# Mutations in a minibinder against a CBS domain-containing protein

The target was a CBS domain-containing protein from Gammaproteobacteria.

Target sequence: MMLAANSRQNGGKTMSTWTDINVGEVMISLDQTPKTTSRTLLKVALEVMDSKRLGIVCITGDDGGLQGIITDGDIRRMLTRVQKPIAALLSDDVINHAMTSPTTVTKDMSLKEAIGIMGQKQVWDLPVVTSDGTIEGLLHLHPAIKALMKDFSND

Starting binder, 67 residues: MKEIIETLLRLMEKFEEEREELYKELKERAKNDPDFDAEAFNKAMLEYQKKDNKRIWKYLDELLKEL

Computed backbone of the complex, before any changes:
């Protein structure tokens, strides 16, 4: 808990600390976030995942509303479980294989709280959405933890 | 706390590197080996990744206790 740090607000600036870092400061930007639309084939979603070198793709409506996610772990589990030919599987709509109620965060959420959620859910990635569910980016665990290290680099 | 963060970063880098190597192997063998058993390979990868992730979640839990 921060006491009203009134005496520390010299010069009218608000300084970011590792406890004050927000999701928006470390999230992967929207244009770099692996994403595709709900009517896209699973094959295309996998190509997007591969090209962005992240183990997730966000699935959106035409309006940018988040409808689900699929991860490389989900794909691997599907390959061991589904009994149709791989070509048929890759030709299915991606939304039919997605997690449609993913946990999300907002860009104004504190990084500490968001990392807490990632640890509780044991996930590498959380989609970042507006209050009405429009995708804004992706919080990835690695850069989130790296951001905490920034405060220790000067010892 | 710095040591926990450094350990987490090292574990995550190792995990991400191993994942990339396994994807590379999957793509190469799927292209070049008609006898390649993708199902068995993916099962082994899931178990391997689960084991590595346990250490990451342990250290993340320790970090969260200090935050």
């Amino acid at each position: 808990m921060m006491l009203a740090a009134n005496s520390r607000q010299n010069g009218g600036k608000t300084m970011s600390t590792w406890t004050d870092i927000n999701v928006g400061e470390v999230m992967i930007s929207l244009d770099q976030t692996p994403k595709t639309t709900s009517r896209t084939l699973l094959k295309v979603a996998l190509e997007v995942m591969d090209s962005k070198r992240l183990g997730i793709v966000c699935i959106t409506g035409d309006d940018g509303g988040l409808q689900g996610i699929i991860t490389d772990g989900d794909i691997r589990r599907m390959l061991t479980r589904v009994q149709k030919p791989i070509a048929a599987l890759l030709s299915d709509d991606v939304i039919n294989h997605a997690m449609t109620s993913p946990t999300t965060v907002t860009k104004d959420m504190s990084l500490k709280e968001a990392i807490g959620i990632m640890g509780q859910k044991q996930v590498w990635d959380l989609p970042v959405v507006t209050s009405d569910g429009t995708i804004e980016g992706l919080l990835h665990l690695h850069p989130a933890i790296k951001a905490l290290m920034k405060d220790f680099s000067n010892d | 706390m710095k040591e926990i963060i450094e350990t987490l970063l090292r574990l995550m880098e190792k995990f991400e590197e191993e994942r990339e190597e396994l994807y590379k192997e999957l793509k190469e063998r799927a292209k070049n080996d008609p006898d390649f058993d993708a199902e068995a390979f993916n099962k082994a990868m899931l178990e391997y990744q689960k084991k590595d992730n346990k250490r990451i979640w342990k250290y993340l839990d320790e970090l969260l206790k200090e935050l």

All structures and binding outcomes described here were predicted computationally, and none was measured.

## Contacts along both binder helices

The first design combined L8P and K43V. Leu8, in the binder's first helix, had packed against target Ile145, and Lys43, in its second helix, against target Thr80. According to the structural model, the pair greatly decreased binding. Pro8 made no stable contact, Val43 lay against target Leu79, and binder Ile5 and Met12 lost target Leu148 and Ile145, respectively. Proline interrupts helical hydrogen bonding and was the likelier cause, although the mutations were not separated. The starting sequence remained the working design.

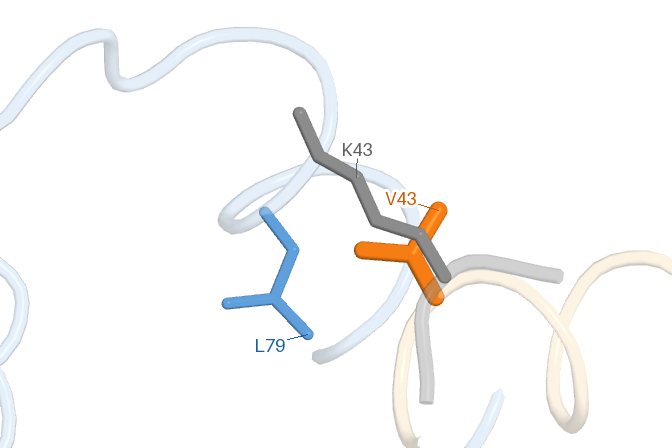
K43V near target Leu79, with the earlier binder laid onto the new pose, the old side chain in gray, the new one in orange and target residues in blue. These views use one predicted model apiece and draw its polar contacts as dashes; the text counts only contacts that most of the models share.

The next design carried Y23N and W57H. Binder Tyr23 had packed on and hydrogen-bonded to target Asp72 and Arg76, while Trp57 had covered target Gln122, Val123, Trp124 and Leu141. This variant was predicted to perform worse than the working design and was dropped. Asn23 kept only a hydrogen bond to Arg76, and His57 no longer reached Trp124 or Leu141. Either smaller side chain may have left too much target surface uncovered.

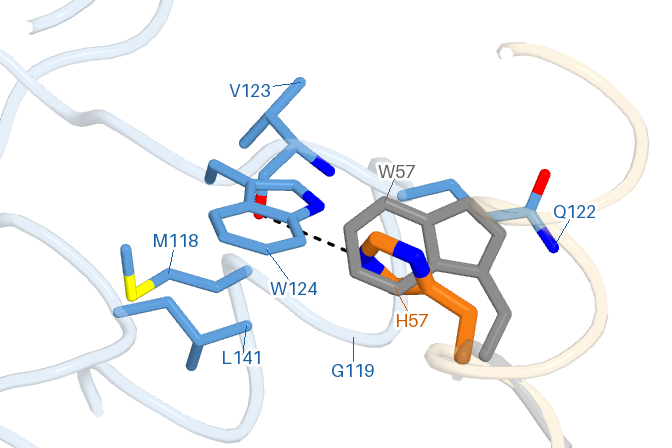
W57H beside target Gln122, Val123, Trp124 and Leu141.

## The first helix and the target surface around Met149

L9M replaced a binder leucine that had rested on target Ile145, Lys146 and Met149. The variant's predicted affinity came out behind that of the working design, so leucine stayed. Met9 preserved those contacts and added target His142, but binder Lys2 lost Met149, and binder Asn42 and Met45 lost target Arg76. The local contacts did not explain the decline, though a longer, more flexible chain may have altered how the binder sat.

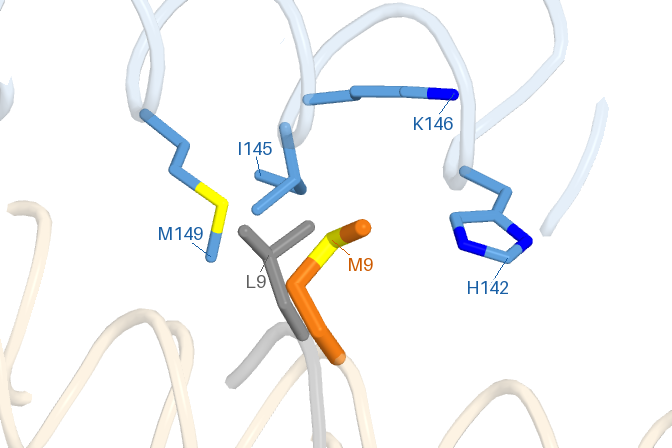
L9M among target His142, Ile145, Lys146 and Met149.

L9E placed a negative charge at the same site, where leucine had touched target Ile145, Lys146 and Met149. In the model, this form also performed worse than the working design and was discarded. Glu9 hydrogen-bonded to target His142 and still touched Met149, but left Ile145 and Lys146. Binder Lys2, Ile5 and Glu6 also lost contacts. The hydrogen bond apparently could not compensate for placing a carboxylate against a largely nonpolar surface.

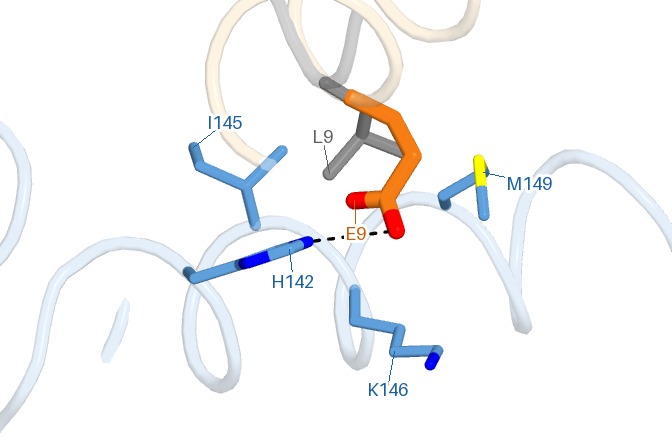
L9E with target His142, Ile145, Lys146 and Met149.

Another design paired K2H with N53G. Binder Lys2 had lain across target Met149 and Phe152, and binder Asn53 had hydrogen-bonded to target Trp124. Together the mutations seemed to diminish predicted affinity, and neither was kept. His2 touched only Met149, Gly53 had no lasting contact, and binder Glu16 lost its hydrogen bond to target His142. The missing contacts could account for this, as could glycine's tendency to loosen a helix.

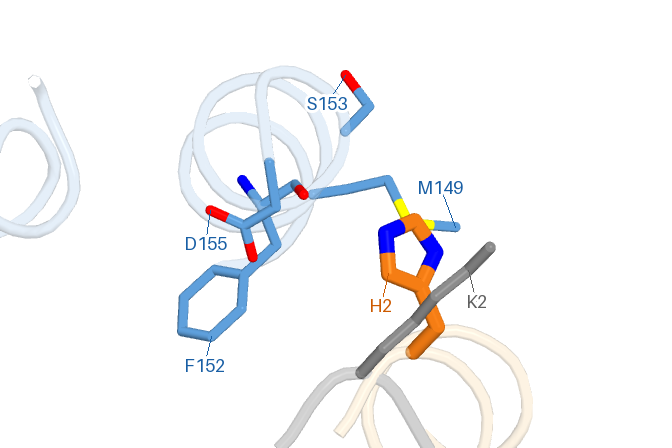
K2H near target Met149 and Phe152.

## The Arg76 region and the face around Ile145

R19S and L46W were introduced together. Binder Arg19 had formed a salt bridge with target Asp72, and Leu46 had packed against target Arg76. With both in place, the modelled interaction persisted essentially unaltered, and the working design was retained. Neither new residue held a stable target contact, while binder Trp57 gained target Gly119 and Leu67 gained target Phe152. Either the original contacts contributed little or these gains offset their loss.

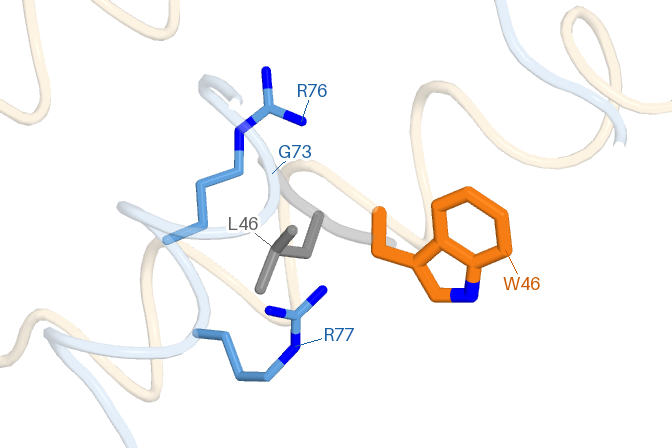
L46W near target Gly73, Arg76 and Arg77.

L9F and N53Y put aromatic rings in place of binder Leu9, which had contacted target Ile145, Lys146 and Met149, and binder Asn53, the hydrogen-bond partner of target Trp124. The structural model indicated a large decrease in binding, and the pair was dropped. Phe9 exchanged Ile145 for target His142, and Tyr53 bonded to the backbone of target Gln122 instead of Trp124. Binder Lys2, Ile5 and Glu6 lost contacts, and Arg19 came close to the like-charged target Arg76. Either bulky ring may have disturbed the fit.

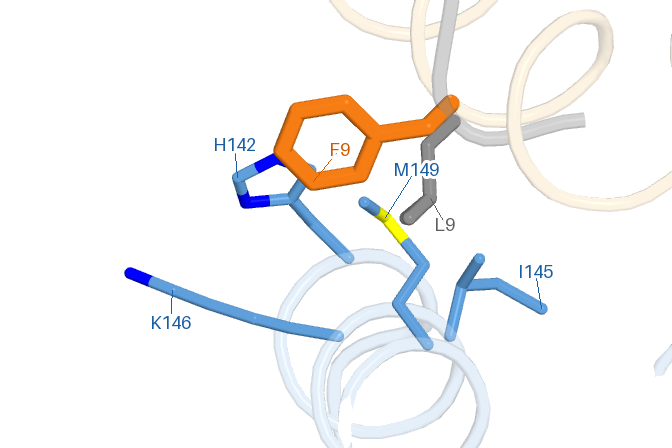
L9F beside target His142, Ile145, Lys146 and Met149.

L9R brought a positive charge to the leucine's site against target Ile145, Lys146 and Met149. This variant was predicted to perform far worse than the working design and was not adopted. Arg9 touched only Met149, and binder Lys2 and Ile5 again lost contacts. A long cation was probably ill suited to a nonpolar patch bordered by Lys146. Since even methionine had fallen short, the site appeared to favor leucine's compact, branched shape as well as its hydrophobicity.

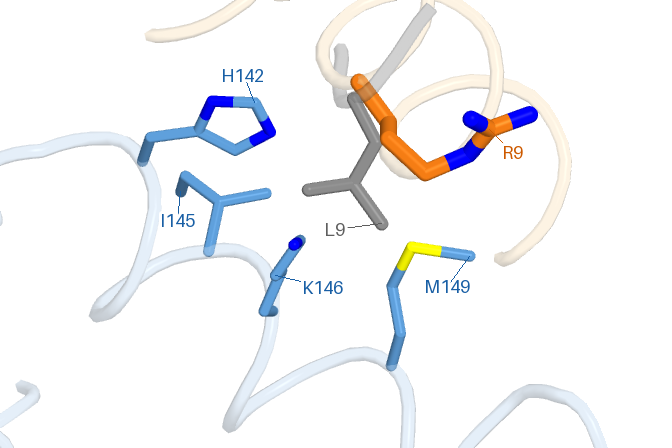
L9R with target His142, Ile145, Lys146 and Met149.

## The surface around Trp124 and Gly119

The next design combined E16D and L64A. Binder Glu16 had packed on target Trp124 and hydrogen-bonded to target His140 and His142, while Leu64 had covered target Ile115 and Gly116. Its computed affinity fell behind that of the working design, which was kept. Asp16 held no stable contact, and Ala64 only grazed Gly116. Aspartate preserved the charge but was probably too short to reach the histidines, although the lost packing at position 64 could equally have been responsible.

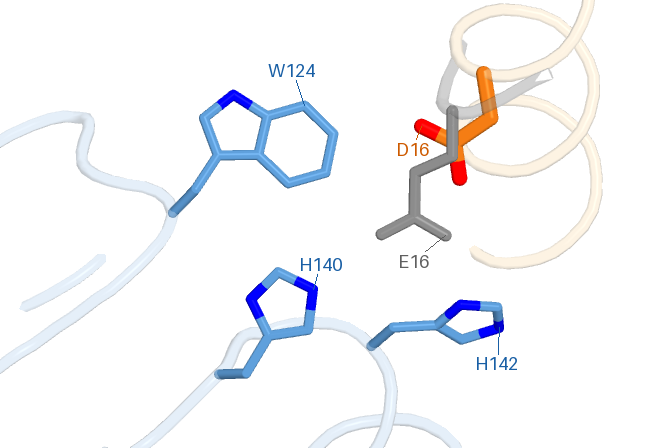
E16D near target Trp124, His140 and His142.

E13L and L60F replaced binder Glu13, which had touched target His142, and Leu60, which had sat on target Gly119. This form was expected to bind less well than the working design and was set aside. Leu13 lost its target contact, whereas Phe60 spread onto target Ile115, Leu141 and Ile145. Binder Asn53 lost its hydrogen bond to target Trp124, and Leu9 and Leu46 also lost contacts. The larger ring may have shifted the helices, but the effect of removing Glu13 could not be separated.

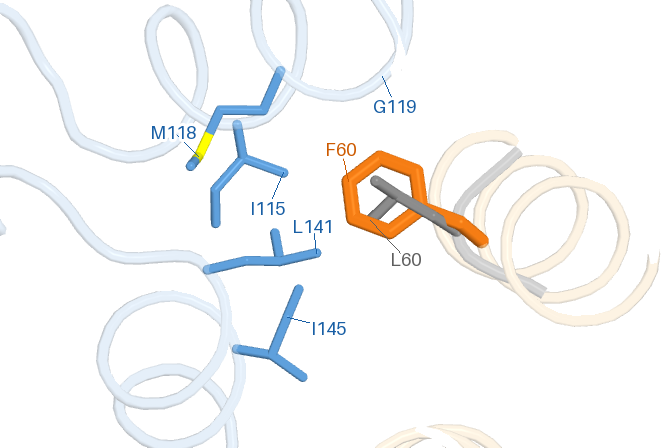
L60F among target Ile115, Gly119, Leu141 and Ile145.

## The edge near Thr80

E39K reversed the charge of a residue in the binder's second helix that had packed against target Thr80. The mutation seemed to enhance predicted affinity, and this variant became the working design. Lys39 still lay on Thr80 and formed no new salt bridge, while binder Leu9 lost target Met149. The contacts therefore did not explain the gain, although a broader electrostatic effect was possible.

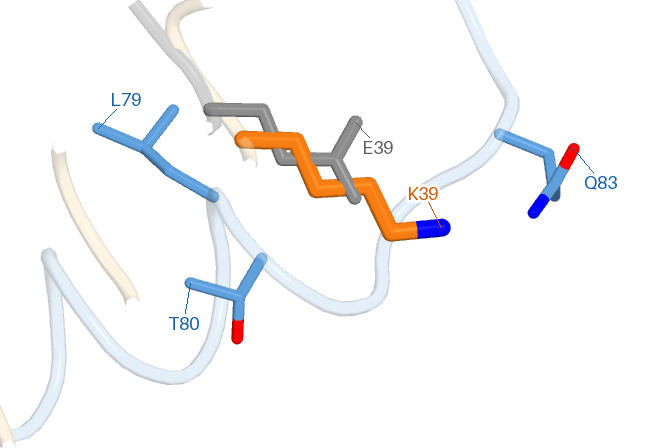
E39K beside target Leu79, Thr80 and Gln83.

A30L and M45W were then added to the Lys39 binder. Its Ala30 had made no stable target contact, and Met45 had packed on target Arg76. Once both were introduced, the modelled interaction strengthened, and both were carried forward. Leu30 remained off the interface, and Trp45 packed on Arg76. Binder Arg19 gained a hydrogen bond to the backbone of target Arg53, and Lys39 gained one to that of target Val82. An indole offers arginine a broad surface for cation–π contact, but Leu30 might also have helped by steadying the binder's fold.

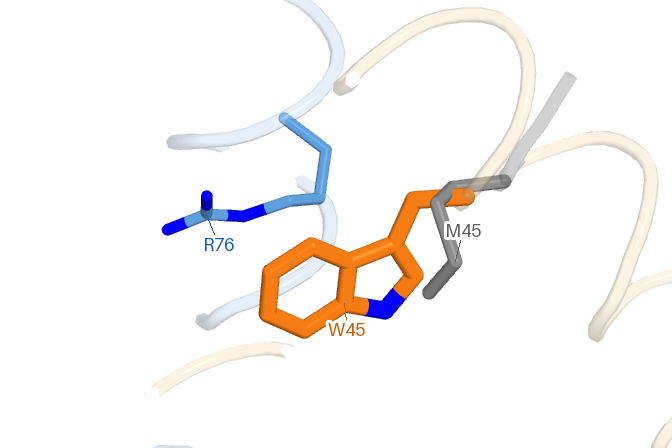
M45W next to target Arg76.

## The hydrophobic face and the Asp50 region

I5W was combined with L60S. In the working design, binder Ile5 had touched target Leu148, Met149 and Phe152, and Leu60 had touched target Ile115 and Gly119. According to the model, binding decreased sharply, and neither mutation was kept. Trp5 retained the isoleucine's partners and added target Ile145, but Ser60 made no stable contact. A small polar residue may have left a gap in the hydrophobic interface, or the tryptophan may have crowded it.

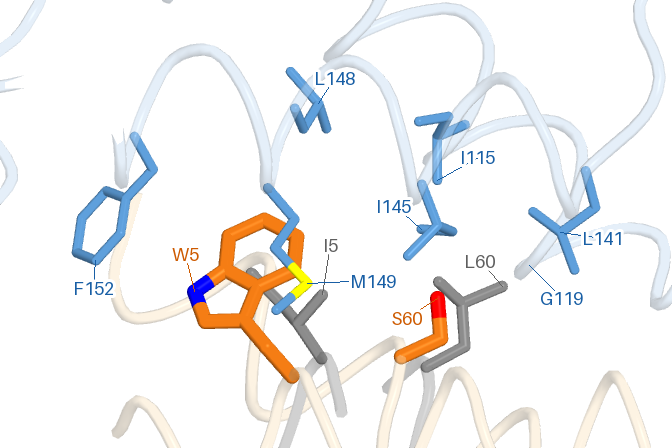
I5W and L60S with target Ile115, Gly119, Ile145, Leu148, Met149 and Phe152.

M12I and Y23R both altered the binder's first helix. Met12 had packed against target Trp124, Leu141, His142 and Ile145, and Tyr23 by this stage rested on target Asp50. The variant was predicted to perform better than the working design and replaced it. Ile12 kept the methionine's partners. Arg23 formed salt bridges with target Asp50 and Asp72 and hydrogen-bonded to the backbone of target Leu54, while binder Glu13 gained a hydrogen bond to His142. A long cation bridging the aspartates was a plausible source of the gain, although it was not tested alone.

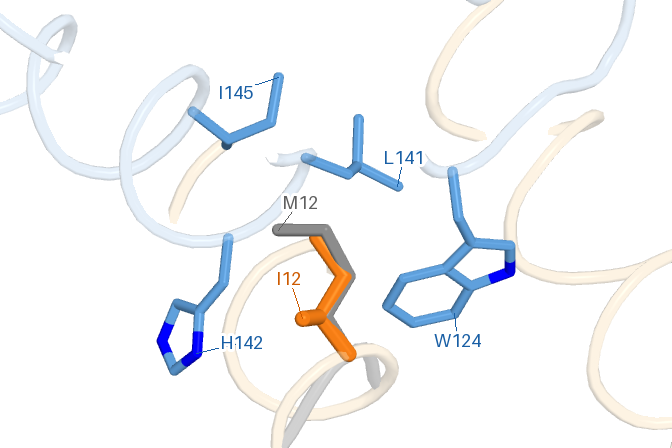
M12I among target Trp124, Leu141, His142 and Ile145.

Another design carried I5L and E20A. Binder Ile5 now contacted target Leu148 and Met149, and Glu20 had packed on and formed a salt bridge with target Arg53. Predicted affinity came out behind that of the working design, so both mutations were dropped. Leu5 kept its partners and added target Phe152, whereas Ala20 only brushed target Asp50 and Arg53. Binder Arg19 and Arg23 rearranged their contacts. The missing salt bridge was the more evident explanation, though a cost from Leu5 was not excluded.

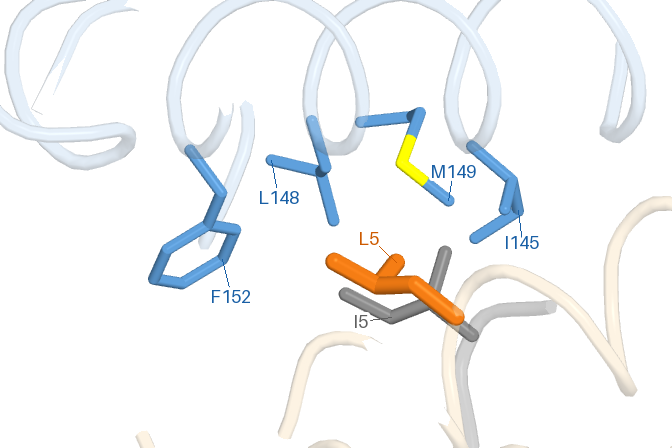
I5L beside target Ile145, Leu148, Met149 and Phe152.

I12L exchanged the binder isoleucine lying against target Trp124, Leu141, His142 and Ile145 for its isomer. In the model, this form performed on a par with the working design, and Ile12 was retained. Leu12 touched the same residues, although binder Glu13 lost His142 and Ile5 lost target Leu148. The site appeared to accept either branched hydrophobic side chain.

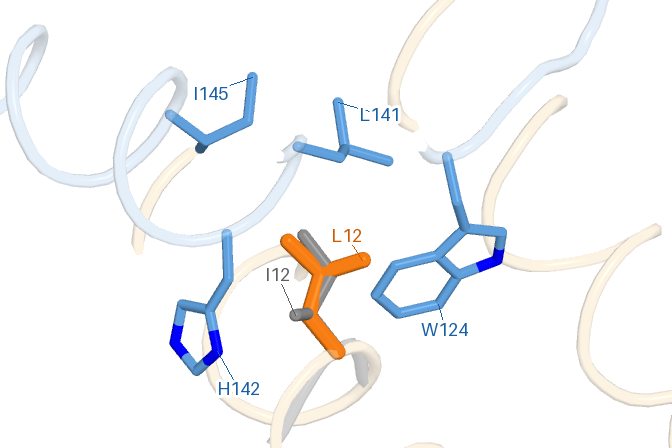
I12L among target Trp124, Leu141, His142 and Ile145.

## What the predictions favored at this interface

The best design carried M12I, Y23R, A30L, E39K and M45W. It was predicted to bind far better than the starting binder, and its interface was modelled with confidence.

Best binder sequence: MKEIIETLLRLIEKFEEEREELRKELKERLKNDPDFDAKAFNKAWLEYQKKDNKRIWKYLDELLKEL

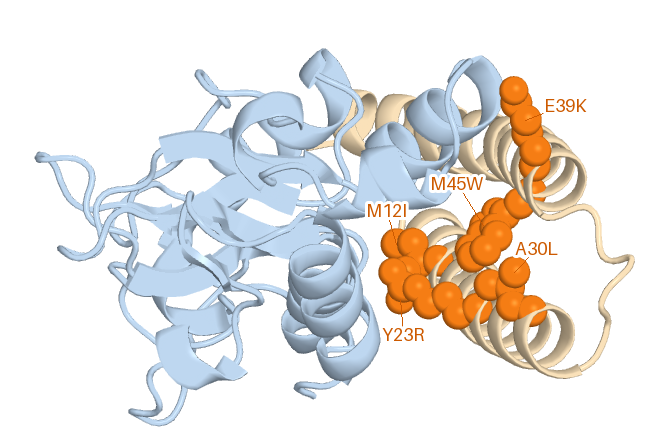
The complete complex, with the target in pale blue, the binder in pale orange and side chains that differ from the start as orange spheres.

The predictions favored medium-sized aliphatic side chains along the target's hydrophobic face from Leu141 to Met149: binder Ile5, Leu8, Leu9 and either isoleucine or leucine at position 12. The evidence was clearest for Leu9, where methionine and both charged replacements each lowered predicted binding. On the second helix, the better designs kept Trp57 against target Trp124 and Leu141, with Leu60 and Leu64 over the stretch from target Ile115 to Gly119.

At the polar sites, the predictions favored side chains with sufficient reach and complementary chemistry: binder Glu16 toward target His140 and His142, Asn53 toward target Trp124, Glu20 toward target Arg53, and Arg23 between target Asp50 and Asp72. Binder Trp45 against target Arg76 and Lys39 near target Thr80 completed the pattern. Of these, only Lys39 was assessed on its own.

The predictions argued against charge at position 9 and, less directly because the mutations were paired, against proline or glycine within the helices and against shortening side chains that anchored the interface. Extra bulk at positions 5 and 60 reached more of the target, but appeared only in designs with weaker predicted binding.